An arginine in a target loop is the most distinctive feature of this site: the starting antibody surrounds it with aromatic, polar and acidic side chains from both of its chains. The target is the large ribosomal subunit protein eL31 from the TACK group of archaea, and the binder is an antibody Fv. Every structure and every outcome reported here was computed, not measured in an assay.

Target sequence: MKDKGKEKSREVELTIPLKIARRKKPSWKRSEKAVKFLREFVMKNFKGYEVKIAPEVSNYIWSRGNENPPRKIKVTVIPDEEDKTALVKLPESD
Starting design: VH: EVQLQQSGAELVKPGASVKLSCTASGFDIAYPFMHWVKQRPEQGLEWIGRIWAKVGFTKYDPKFQGKATITADTSSNTAYLQLSSLTSEDTAVYYCARGNHLSYWGQGTTLTVSS VL: DIVLTQSQKFMSTSVGDRVSVTCKASQNIGKYLAWYQQKPGQSPKALIYSASKRHSGVPDRFTGSGSGTDFTLTISNVQSEDLAEYFCQQSYSSPDTFGGGTKLEIK

The two are predicted to dock like this:
Amino acid sequence: MKDKGKEKSREVELTIPLKIARRKKPSWKRSEKAVKFLREFVMKNFKGYEVKIAPEVSNYIWSRGNENPPRKIKVTVIPDEEDKTALVKLPESD
Amino acid sequence: EVQLQQSGAELVKPGASVKLSCTASGFDIAYPFMHWVKQRPEQGLEWIGRIWAKVGFTKYDPKFQGKATITADTSSNTAYLQLSSLTSEDTAVYYCARGNHLSYWGQGTTLTVSS
Amino acid sequence: DIVLTQSQKFMSTSVGDRVSVTCKASQNIGKYLAWYQQKPGQSPKALIYSASKRHSGVPDRFTGSGSGTDFTLTISNVQSEDLAEYFCQQSYSSPDTFGGGTKLEIK
């Protein structure tokens, strides 16, 4: 996990390695496991928050089919203490 | 109940440094964000920066870069604001605030820099 | 830096009235606009986040509206305890910036 230093003040931009999920068996579940790993990673870092993954993030991970997720993904995470949610979006999304 | 208790008023001389504290109860400061805000009567409110205490990531207003250092100690549930090379322009009330929406504010710490 | 302009520094109203405090951003900030209330001698208190969402415990007579560059905090049925200074604040781009404030006086 790395802080890029370019995110808005109320968000954090994270680059999350998905390599472990790409190696998991069975190979036809790699993209599914990548999304699950992403969710778990964010849950661990935002304890007490419900993680909401925007559809664009899932679509990006699945964009090359079920077996070829990206090796890493850059996301923007927006915590909300009023709703107790952590929204996960692609960077530069509105 | 969520509460932010800030350290007491400070009277310091120009050129010195000071470290202000903000202790949280009712929530874990490891999980984002803690902010510091400066208030002067004629200059209004100025955001200094924020910290994601779990990993130590900070972001500052550039005009406070080099002046302010934000740290946190998650074991004591306390955030800190250190101000260096103090001048009369640093005389202000300093607030800590919790969360992405600044949902809770501390009571403020008055810093007076006087010769 | 994004400049927030609150063009009215002082406003005077009466209990029961409806008053609107405005805030104009120097660029499009979407809905990344918040409103805070500061009563004399107190810390700021959060009122509105995301342009129009009320914080928990904030009376429904406080309403935020707008997006982009033009934002309004509307206080309907003004009460005597609403005597305060009101600040807008943007969180779209670092650094966060605040408006200059609008002091509301109650006759």

Residues are numbered sequentially along each chain shown. The arginine is target R10. In the starting design, heavy F33, H35 and N100 and light S91 packed against it, while light D96 formed a salt bridge with it. Around R10, heavy R50 hydrogen-bonded to the backbone of target S9 and E11, heavy W52 covered target V12, L14, N45 and F46, and light Y49, H55 and S56 met target E82. In each round, replacements were made in the best design so far, called the parent sequence.

Round 1 tested heavy F57->L in CDR-H2. F57 had packed on target K2 and D3, near the start of the target chain. Comment attached to heavy F57->L: predicted not to matter for binding, so the parent sequence stayed as it was. L57 made no steady target contact, which suggests that the aromatic packing on K2 and D3 had contributed little.

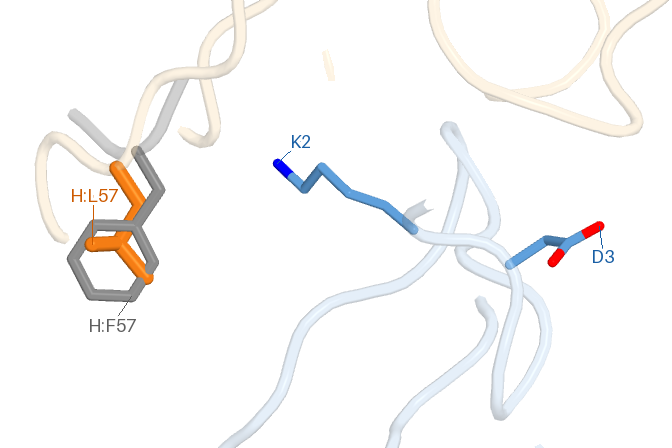
Heavy F57->L near target K2 and D3, with the old side chain in gray, the new one in orange and the target's residues in blue. These views use one predicted model apiece and draw its polar contacts as dashes; some don't hold up in repeat predictions, and the text doesn't count them.

Round 2 paired two CDR-H2 replacements, heavy K54->R and heavy F57->E. K54 had hydrogen-bonded to and packed on target N45, and F57 again lay over target K2 and D3. Our model suggests that heavy K54->R with heavy F57->E enhances recognition of the target, and both were carried forward. R54 kept the N45 contacts, E57 came only marginally near target V12, and the backbone of light S94 gained a hydrogen bond with that of target E7. An acidic side chain may suit this lysine-rich surface, but the pair was not separated.

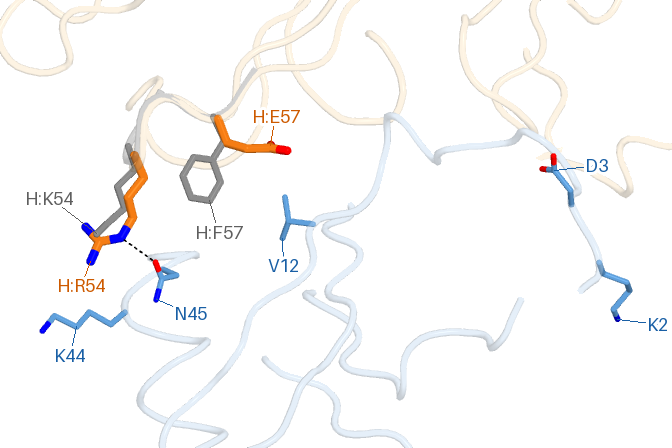
Heavy K54->R and heavy F57->E, with target K2, D3, V12, K44 and N45.

Round 3 tested heavy L102->F in CDR-H3, where L102 had only grazed target R10 and E81. The predicted outcome of heavy L102->F for engagement of the target was no change, and the replacement was not kept. F102 packed on R10 and the backbone of heavy S103 gained a hydrogen bond to E81, but heavy N100 lost its packing on target P79. These gains and losses may have cancelled.

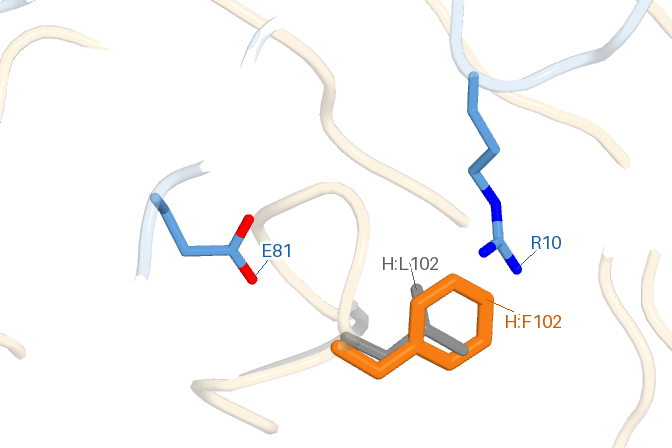
Heavy L102->F beside target R10 and E81.

Round 4 combined heavy F33->I in CDR-H1 with heavy R50->L in CDR-H2. F33 had packed on target R10, E11, V12 and P79, and the R50 side chain had hydrogen-bonded to the backbone of target S9 and E11. With heavy F33->I and heavy R50->L, predicted binding weakens sharply, and the parent sequence was retained. I33 scarcely reached R10, L50 made only marginal contact with S9 and R10, and the pose shifted. The pair gave up both an aromatic ring and a charged, hydrogen-bonding side chain, a likely reason for the loss, though their shares are unknown.

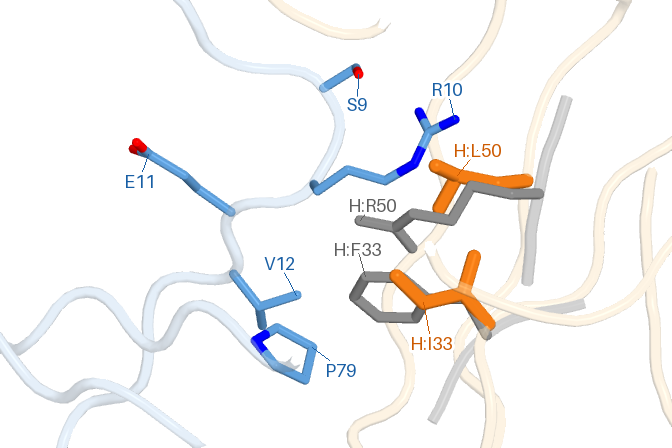
Heavy F33->I and heavy R50->L around target S9, R10, E11, V12 and P79.

Round 5 joined heavy S103->T in CDR-H3 to light S93->N in CDR-L3. S103 had hydrogen-bonded to target E81 and E82 and packed on E81, whereas S93 had only brushed target G5 and E7. The engagement of the variant carrying heavy S103->T and light S93->N with the target likely remains steady, and neither replacement was adopted. T103 kept E81 but lost E82, while N93 gained a hydrogen bond to target K8. Threonine retains serine's hydroxyl, which may explain why so much of the contact survived.

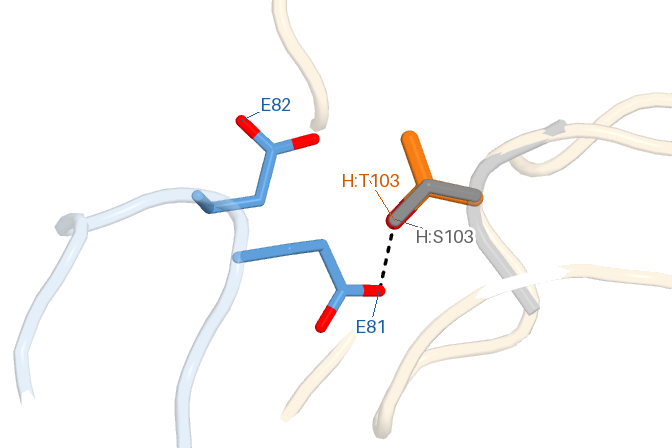
Heavy S103->T facing target E81 and E82.

Round 6 changed two CDR-H1 residues, heavy Y31->F and heavy F33->R. Y31 had packed on target N45, F46 and K47, and F33 on target R10, E11, V12 and P79. Comment attached to heavy Y31->F with heavy F33->R: predicted to hurt binding badly, so the parent sequence stood. The model could not place this variant reliably, and no new contacts can be read from it. A second positive charge beside R10 is a plausible cause, but the removal of the Y31 hydroxyl was not tested alone.

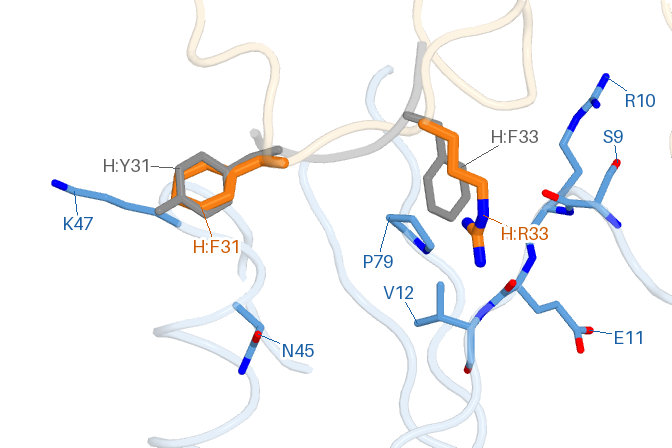
Heavy F33->R and heavy Y31->F laid onto the earlier design's pose, with target S9, R10, E11, V12, N45, K47 and P79.

Round 7 paired heavy L102->Y in CDR-H3 with light S94->N in CDR-L3. L102 had made slight contact with target R10 and E81, and S94 had packed on target E7 while sharing a backbone hydrogen bond with it. Our model suggests that heavy L102->Y with light S94->N enhances recognition of the target, and both entered the parent sequence. Y102 only skimmed E81, while the N94 side chain hydrogen-bonded to the backbone of E7. Light Y32 gained packing on R10, although heavy H35 and N100 lost some contacts there. Asparagine's polar amide may have helped at E7, but the round does not isolate it.

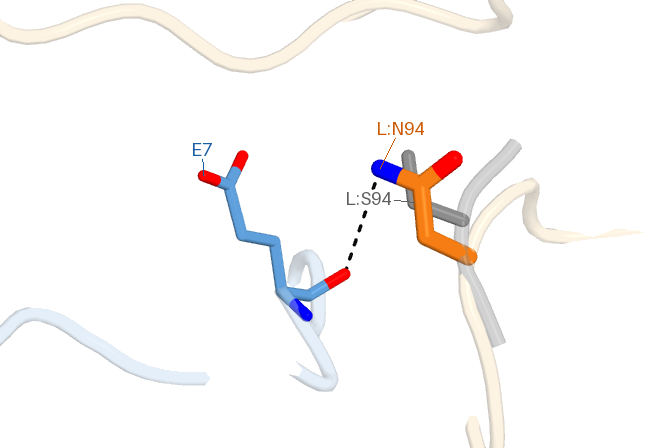
Light S94->N next to target E7.

Round 8 tested light I29->V in CDR-L1, a residue with no steady target contact. The predicted outcome of light I29->V for engagement of the target was an improvement, and V29 was carried forward. It too stayed clear of the target. Light N94 gained packing on target E7 and heavy K59 lost packing on target K8, but these small shifts do not explain the result.

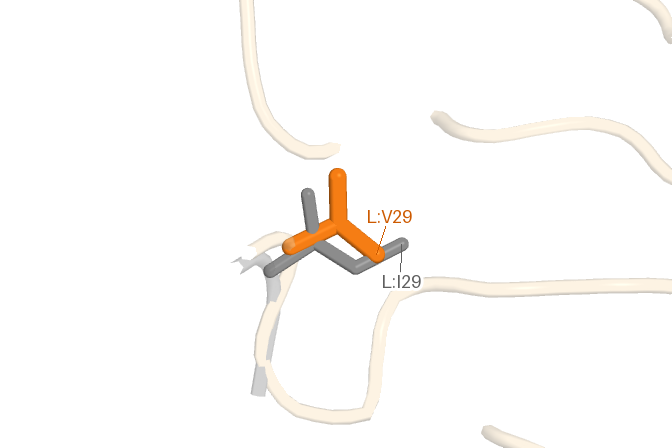
Light I29->V, with no target residue close enough to be drawn.

Round 9 tested heavy W52->Q in CDR-H2. W52 had packed on target V12, L14, N45 and F46. With heavy W52->Q, predicted binding weakens, and the tryptophan was kept. Q52 still packed on V12 and F46 and hydrogen-bonded to the backbone of N45, but heavy P32 lost target Y49 and P79, and heavy R50 lost its packing on target S9. Glutamine is smaller than tryptophan and not aromatic, so it probably could not replace the broad ring surface.

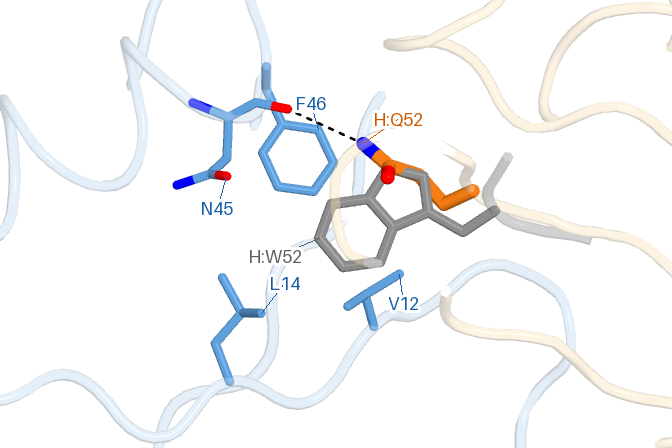
Heavy W52->Q against target V12, L14, N45 and F46.

Round 10 tested light Y92->S in CDR-L3, where the backbone of Y92 had hydrogen-bonded to target R10. The light Y92->S variant's engagement with the target likely remains steady, and the parent sequence was unchanged. S92 made the same backbone hydrogen bond, an interaction that does not depend directly on the side chain.

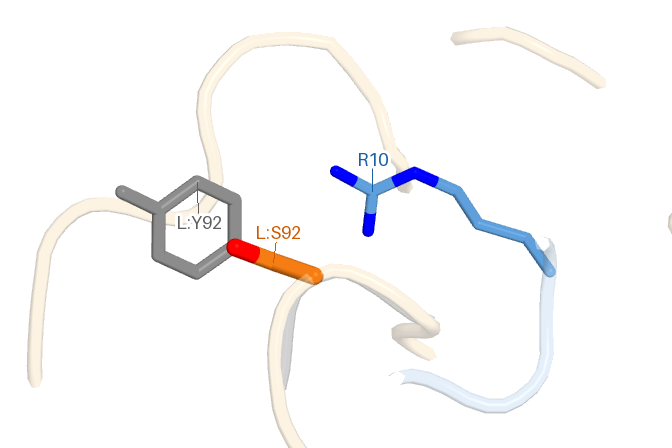
Light Y92->S beside target R10.

Round 11 tested heavy P32->I in CDR-H1. P32 had packed on target Y49 and P79. Comment attached to heavy P32->I: predicted to help binding, and I32 joined the parent sequence. I32 packed on target E81 instead, and the pose shifted. The backbone of heavy Y31 gained a hydrogen bond to Y49, H35 regained packing on target R10, and the W52 side chain hydrogen-bonded to the backbone of target N45. Some packing on target S9, E11 and L14 was lost. The benefit may lie more in this rearrangement than in I32's own contact.

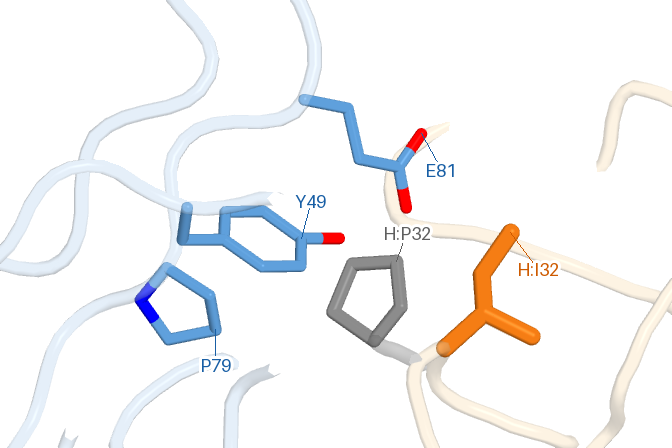
Heavy P32->I with target Y49, P79 and E81.

Round 12 combined heavy R50->Y in CDR-H2 with light Y92->M in CDR-L3. The R50 side chain had hydrogen-bonded to the backbone of target S9 and E11. Y92 had packed on target G5 and K6 and shared a backbone hydrogen bond with E7. Our model suggests that heavy R50->Y with light Y92->M strongly hinders recognition of the target, and neither was kept. Y50 packed on target R10 and held the E11 bond but lost the one to S9, while M92 moved to target D3. Tyrosine lacks arginine's charge, a possible contributor, but the two effects cannot be separated.

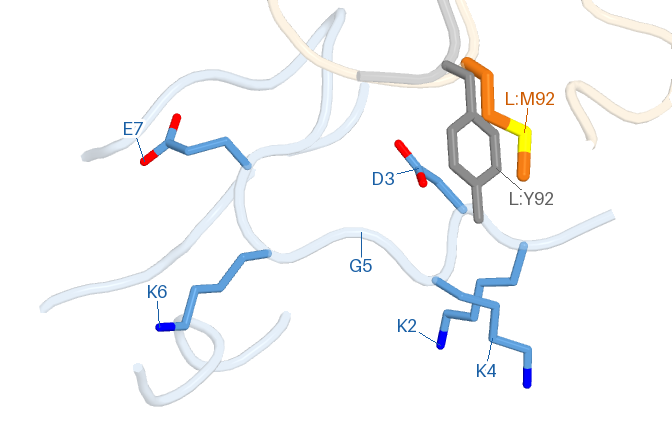
Light Y92->M near target K2, D3, K4, G5, K6 and E7.

Round 13 tested heavy W52->L. In the shifted pose, W52 had packed on target V12, F46, Y49 and P79 and hydrogen-bonded to the backbone of N45. The predicted outcome of heavy W52->L for engagement of the target was a large loss, and W52 stayed. L52 packed only on V12 and F46, and heavy K59 lost its salt bridge with target E13. Leucine is greasy but smaller, and it has no side-chain group to hydrogen-bond to N45.

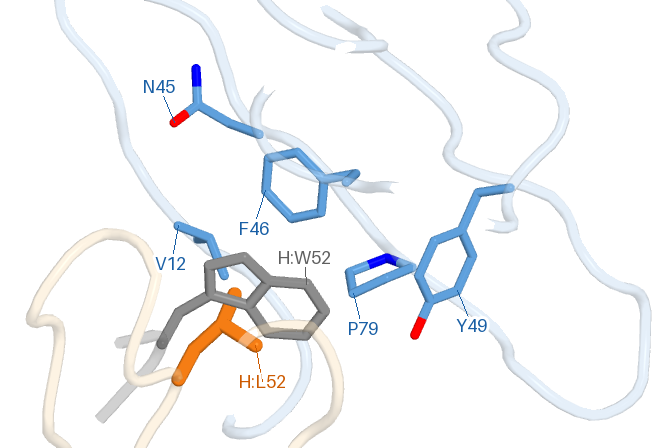
Heavy W52->L with target V12, N45, F46, Y49 and P79.

Round 14 returned to heavy W52->Q, now in the parent sequence carrying I32, where W52 held the contacts just described. With heavy W52->Q, predicted binding weakens sharply, and W52 again remained. Q52 kept the hydrogen bond to the N45 backbone and packing on F46, but lost V12, Y49 and P79. Polarity alone was apparently no substitute for the aromatic surface.

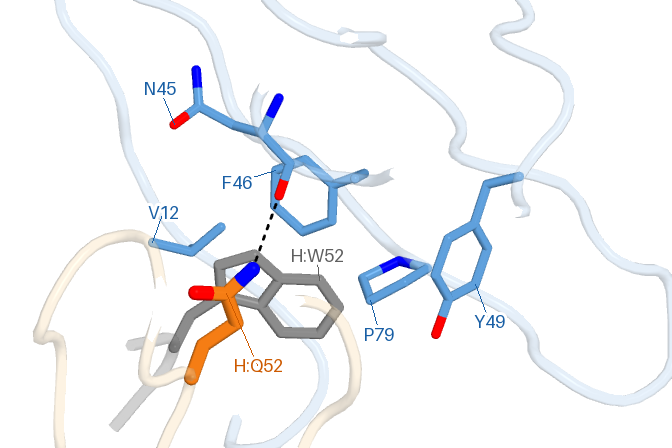
Heavy W52->Q in the later parent sequence, with target V12, N45, F46, Y49 and P79.

Round 15 combined heavy F33->Y in CDR-H1 with heavy N100->H in CDR-H3. F33 had packed on target R10, V12 and P79. N100 had packed on target R10 and E81, with backbone hydrogen bonds to both. The engagement of the variant carrying heavy F33->Y and heavy N100->H with the target likely fades markedly, and the parent sequence was kept. Y33 retained the packing and added a hydrogen bond to the R10 backbone. H100 hydrogen-bonded to target E7 and R10 but lost its backbone bond to R10, and heavy R50 lost its bond to S9. The larger side chains may have disturbed a close fit, but neither was tested alone.

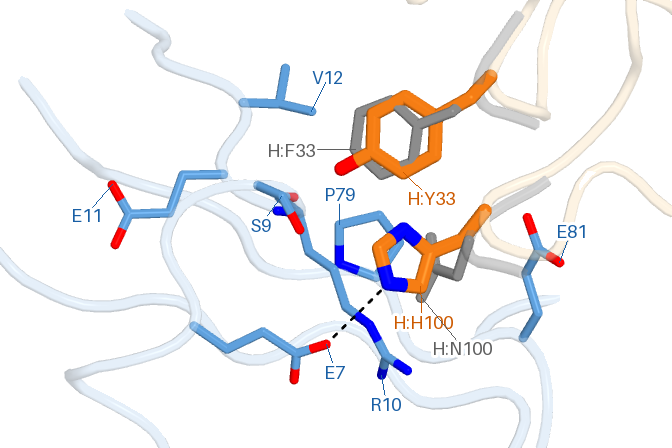
Heavy F33->Y and heavy N100->H among target E7, S9, R10, E11, V12, P79 and E81.

Round 16 paired heavy I32->P in CDR-H1 with heavy W52->F in CDR-H2. I32 had packed on target E81, and W52 had spanned target V12, F46, Y49 and P79 while bonding to the N45 backbone. Comment attached to heavy I32->P with heavy W52->F: predicted to hurt binding badly, so both were dropped. P32 packed on P79 and E81, but F52 reached only V12 and F46. Phenylalanine is aromatic yet smaller than tryptophan and has no polar group for N45, which may account for part of the loss.

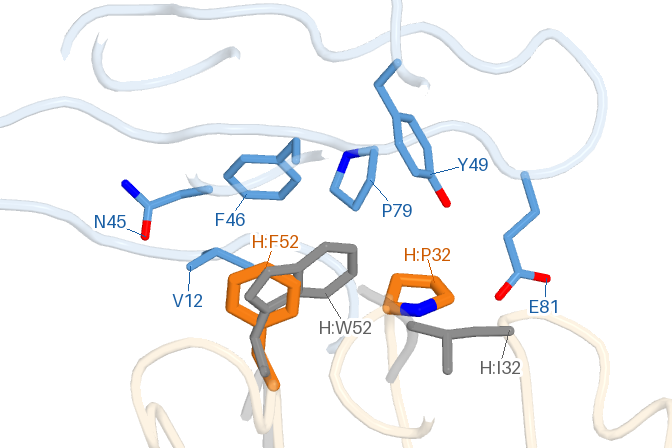
Heavy W52->F and heavy I32->P, with target V12, N45, F46, Y49, P79 and E81.

Round 17 tested light K53->R in CDR-L2, where K53 had formed a salt bridge with target E82. Our model suggests that light K53->R does not affect recognition of the target, and K53 was retained. R53 made no steady target contact despite keeping the positive charge. Light Y49 also met E82 in the parent sequence, so the salt bridge may have been dispensable.

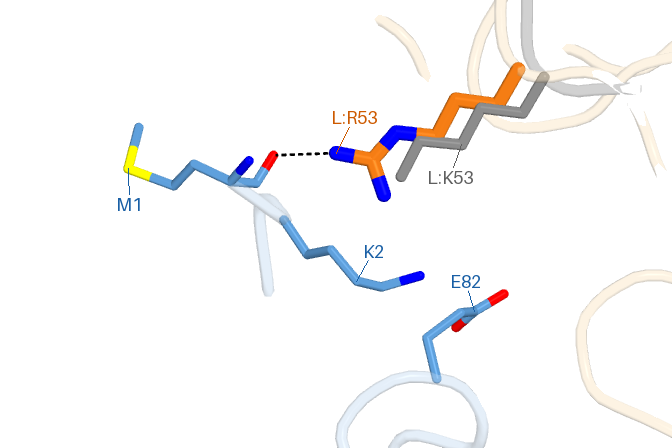
Light K53->R near target M1, K2 and E82.

Round 18 combined two CDR-L3 replacements, light Y92->W and light S93->A. Y92 had packed on target G5 and K6 with a backbone hydrogen bond to E7, and S93 had barely met G5. The predicted outcome of light Y92->W with light S93->A for engagement of the target was no change, and the parent sequence stood. W92 kept those contacts and added a backbone hydrogen bond with target K8, while A93 made no steady contact. One aromatic side chain replaced another, which fits the steady result.

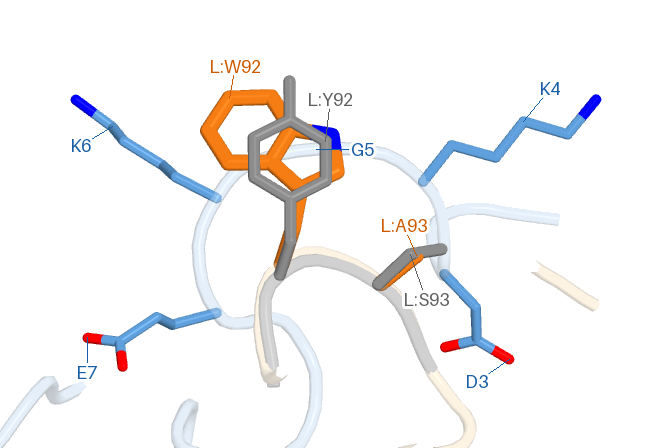
Light Y92->W and light S93->A around target D3, K4, G5, K6 and E7.

The overall best was therefore the parent sequence established in round 11, carrying heavy I32, R54, E57 and Y102 and light V29 and N94. It was predicted to engage the target far better than the starting design.

Final design: VH: EVQLQQSGAELVKPGASVKLSCTASGFDIAYIFMHWVKQRPEQGLEWIGRIWARVGETKYDPKFQGKATITADTSSNTAYLQLSSLTSEDTAVYYCARGNHYSYWGQGTTLTVSS VL: DIVLTQSQKFMSTSVGDRVSVTCKASQNVGKYLAWYQQKPGQSPKALIYSASKRHSGVPDRFTGSGSGTDFTLTISNVQSEDLAEYFCQQSYSNPDTFGGGTKLEIK

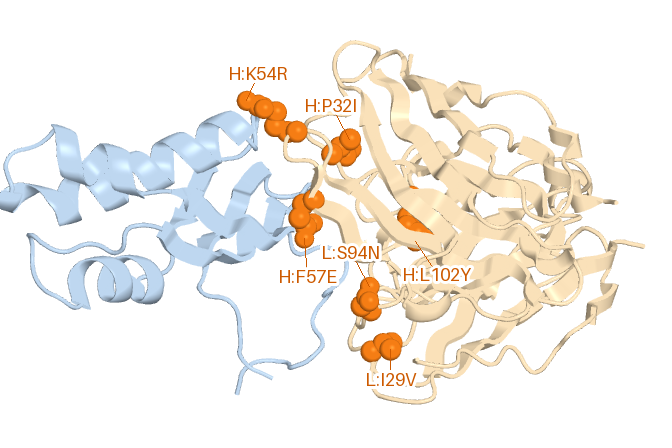
The whole final complex, with the target in pale blue, the binder in pale orange and the side chains that differ from the start as orange spheres.

The predictions favor a binder that keeps a large aromatic side chain with hydrogen-bonding ability at heavy 52. Tryptophan covered target V12, F46, Y49 and P79 and bonded to the N45 backbone; glutamine and leucine each fell short alone, and phenylalanine did so alongside another replacement. Heavy 33 appears to want phenylalanine against R10, V12 and P79, and heavy 50 an arginine reaching the backbone of S9 and E11. Every replacement at those two positions was predicted to be much worse, but always in a pair, so these lessons are less certain. Heavy N100 also looks worth keeping, with the same reservation.

Isoleucine was favored over proline at heavy 32. Glutamate at heavy 57 is promising, since in the final model it bonded to the E13 backbone and packed on V12, though it arrived together with R54, which sits close to the like charge of target K44. Asparagine at light 94 suits the E7 backbone, but its benefit was not separated from that of heavy Y102. Light D96, which pairs its negative charge with R10, was never varied. Light 53 and 92 appear more tolerant: arginine at 53 and serine at 92 changed little. What to avoid, on these predictions, is shrinking the aromatic surface at heavy 52, adding positive charge beside R10, or giving up the arginine at heavy 50.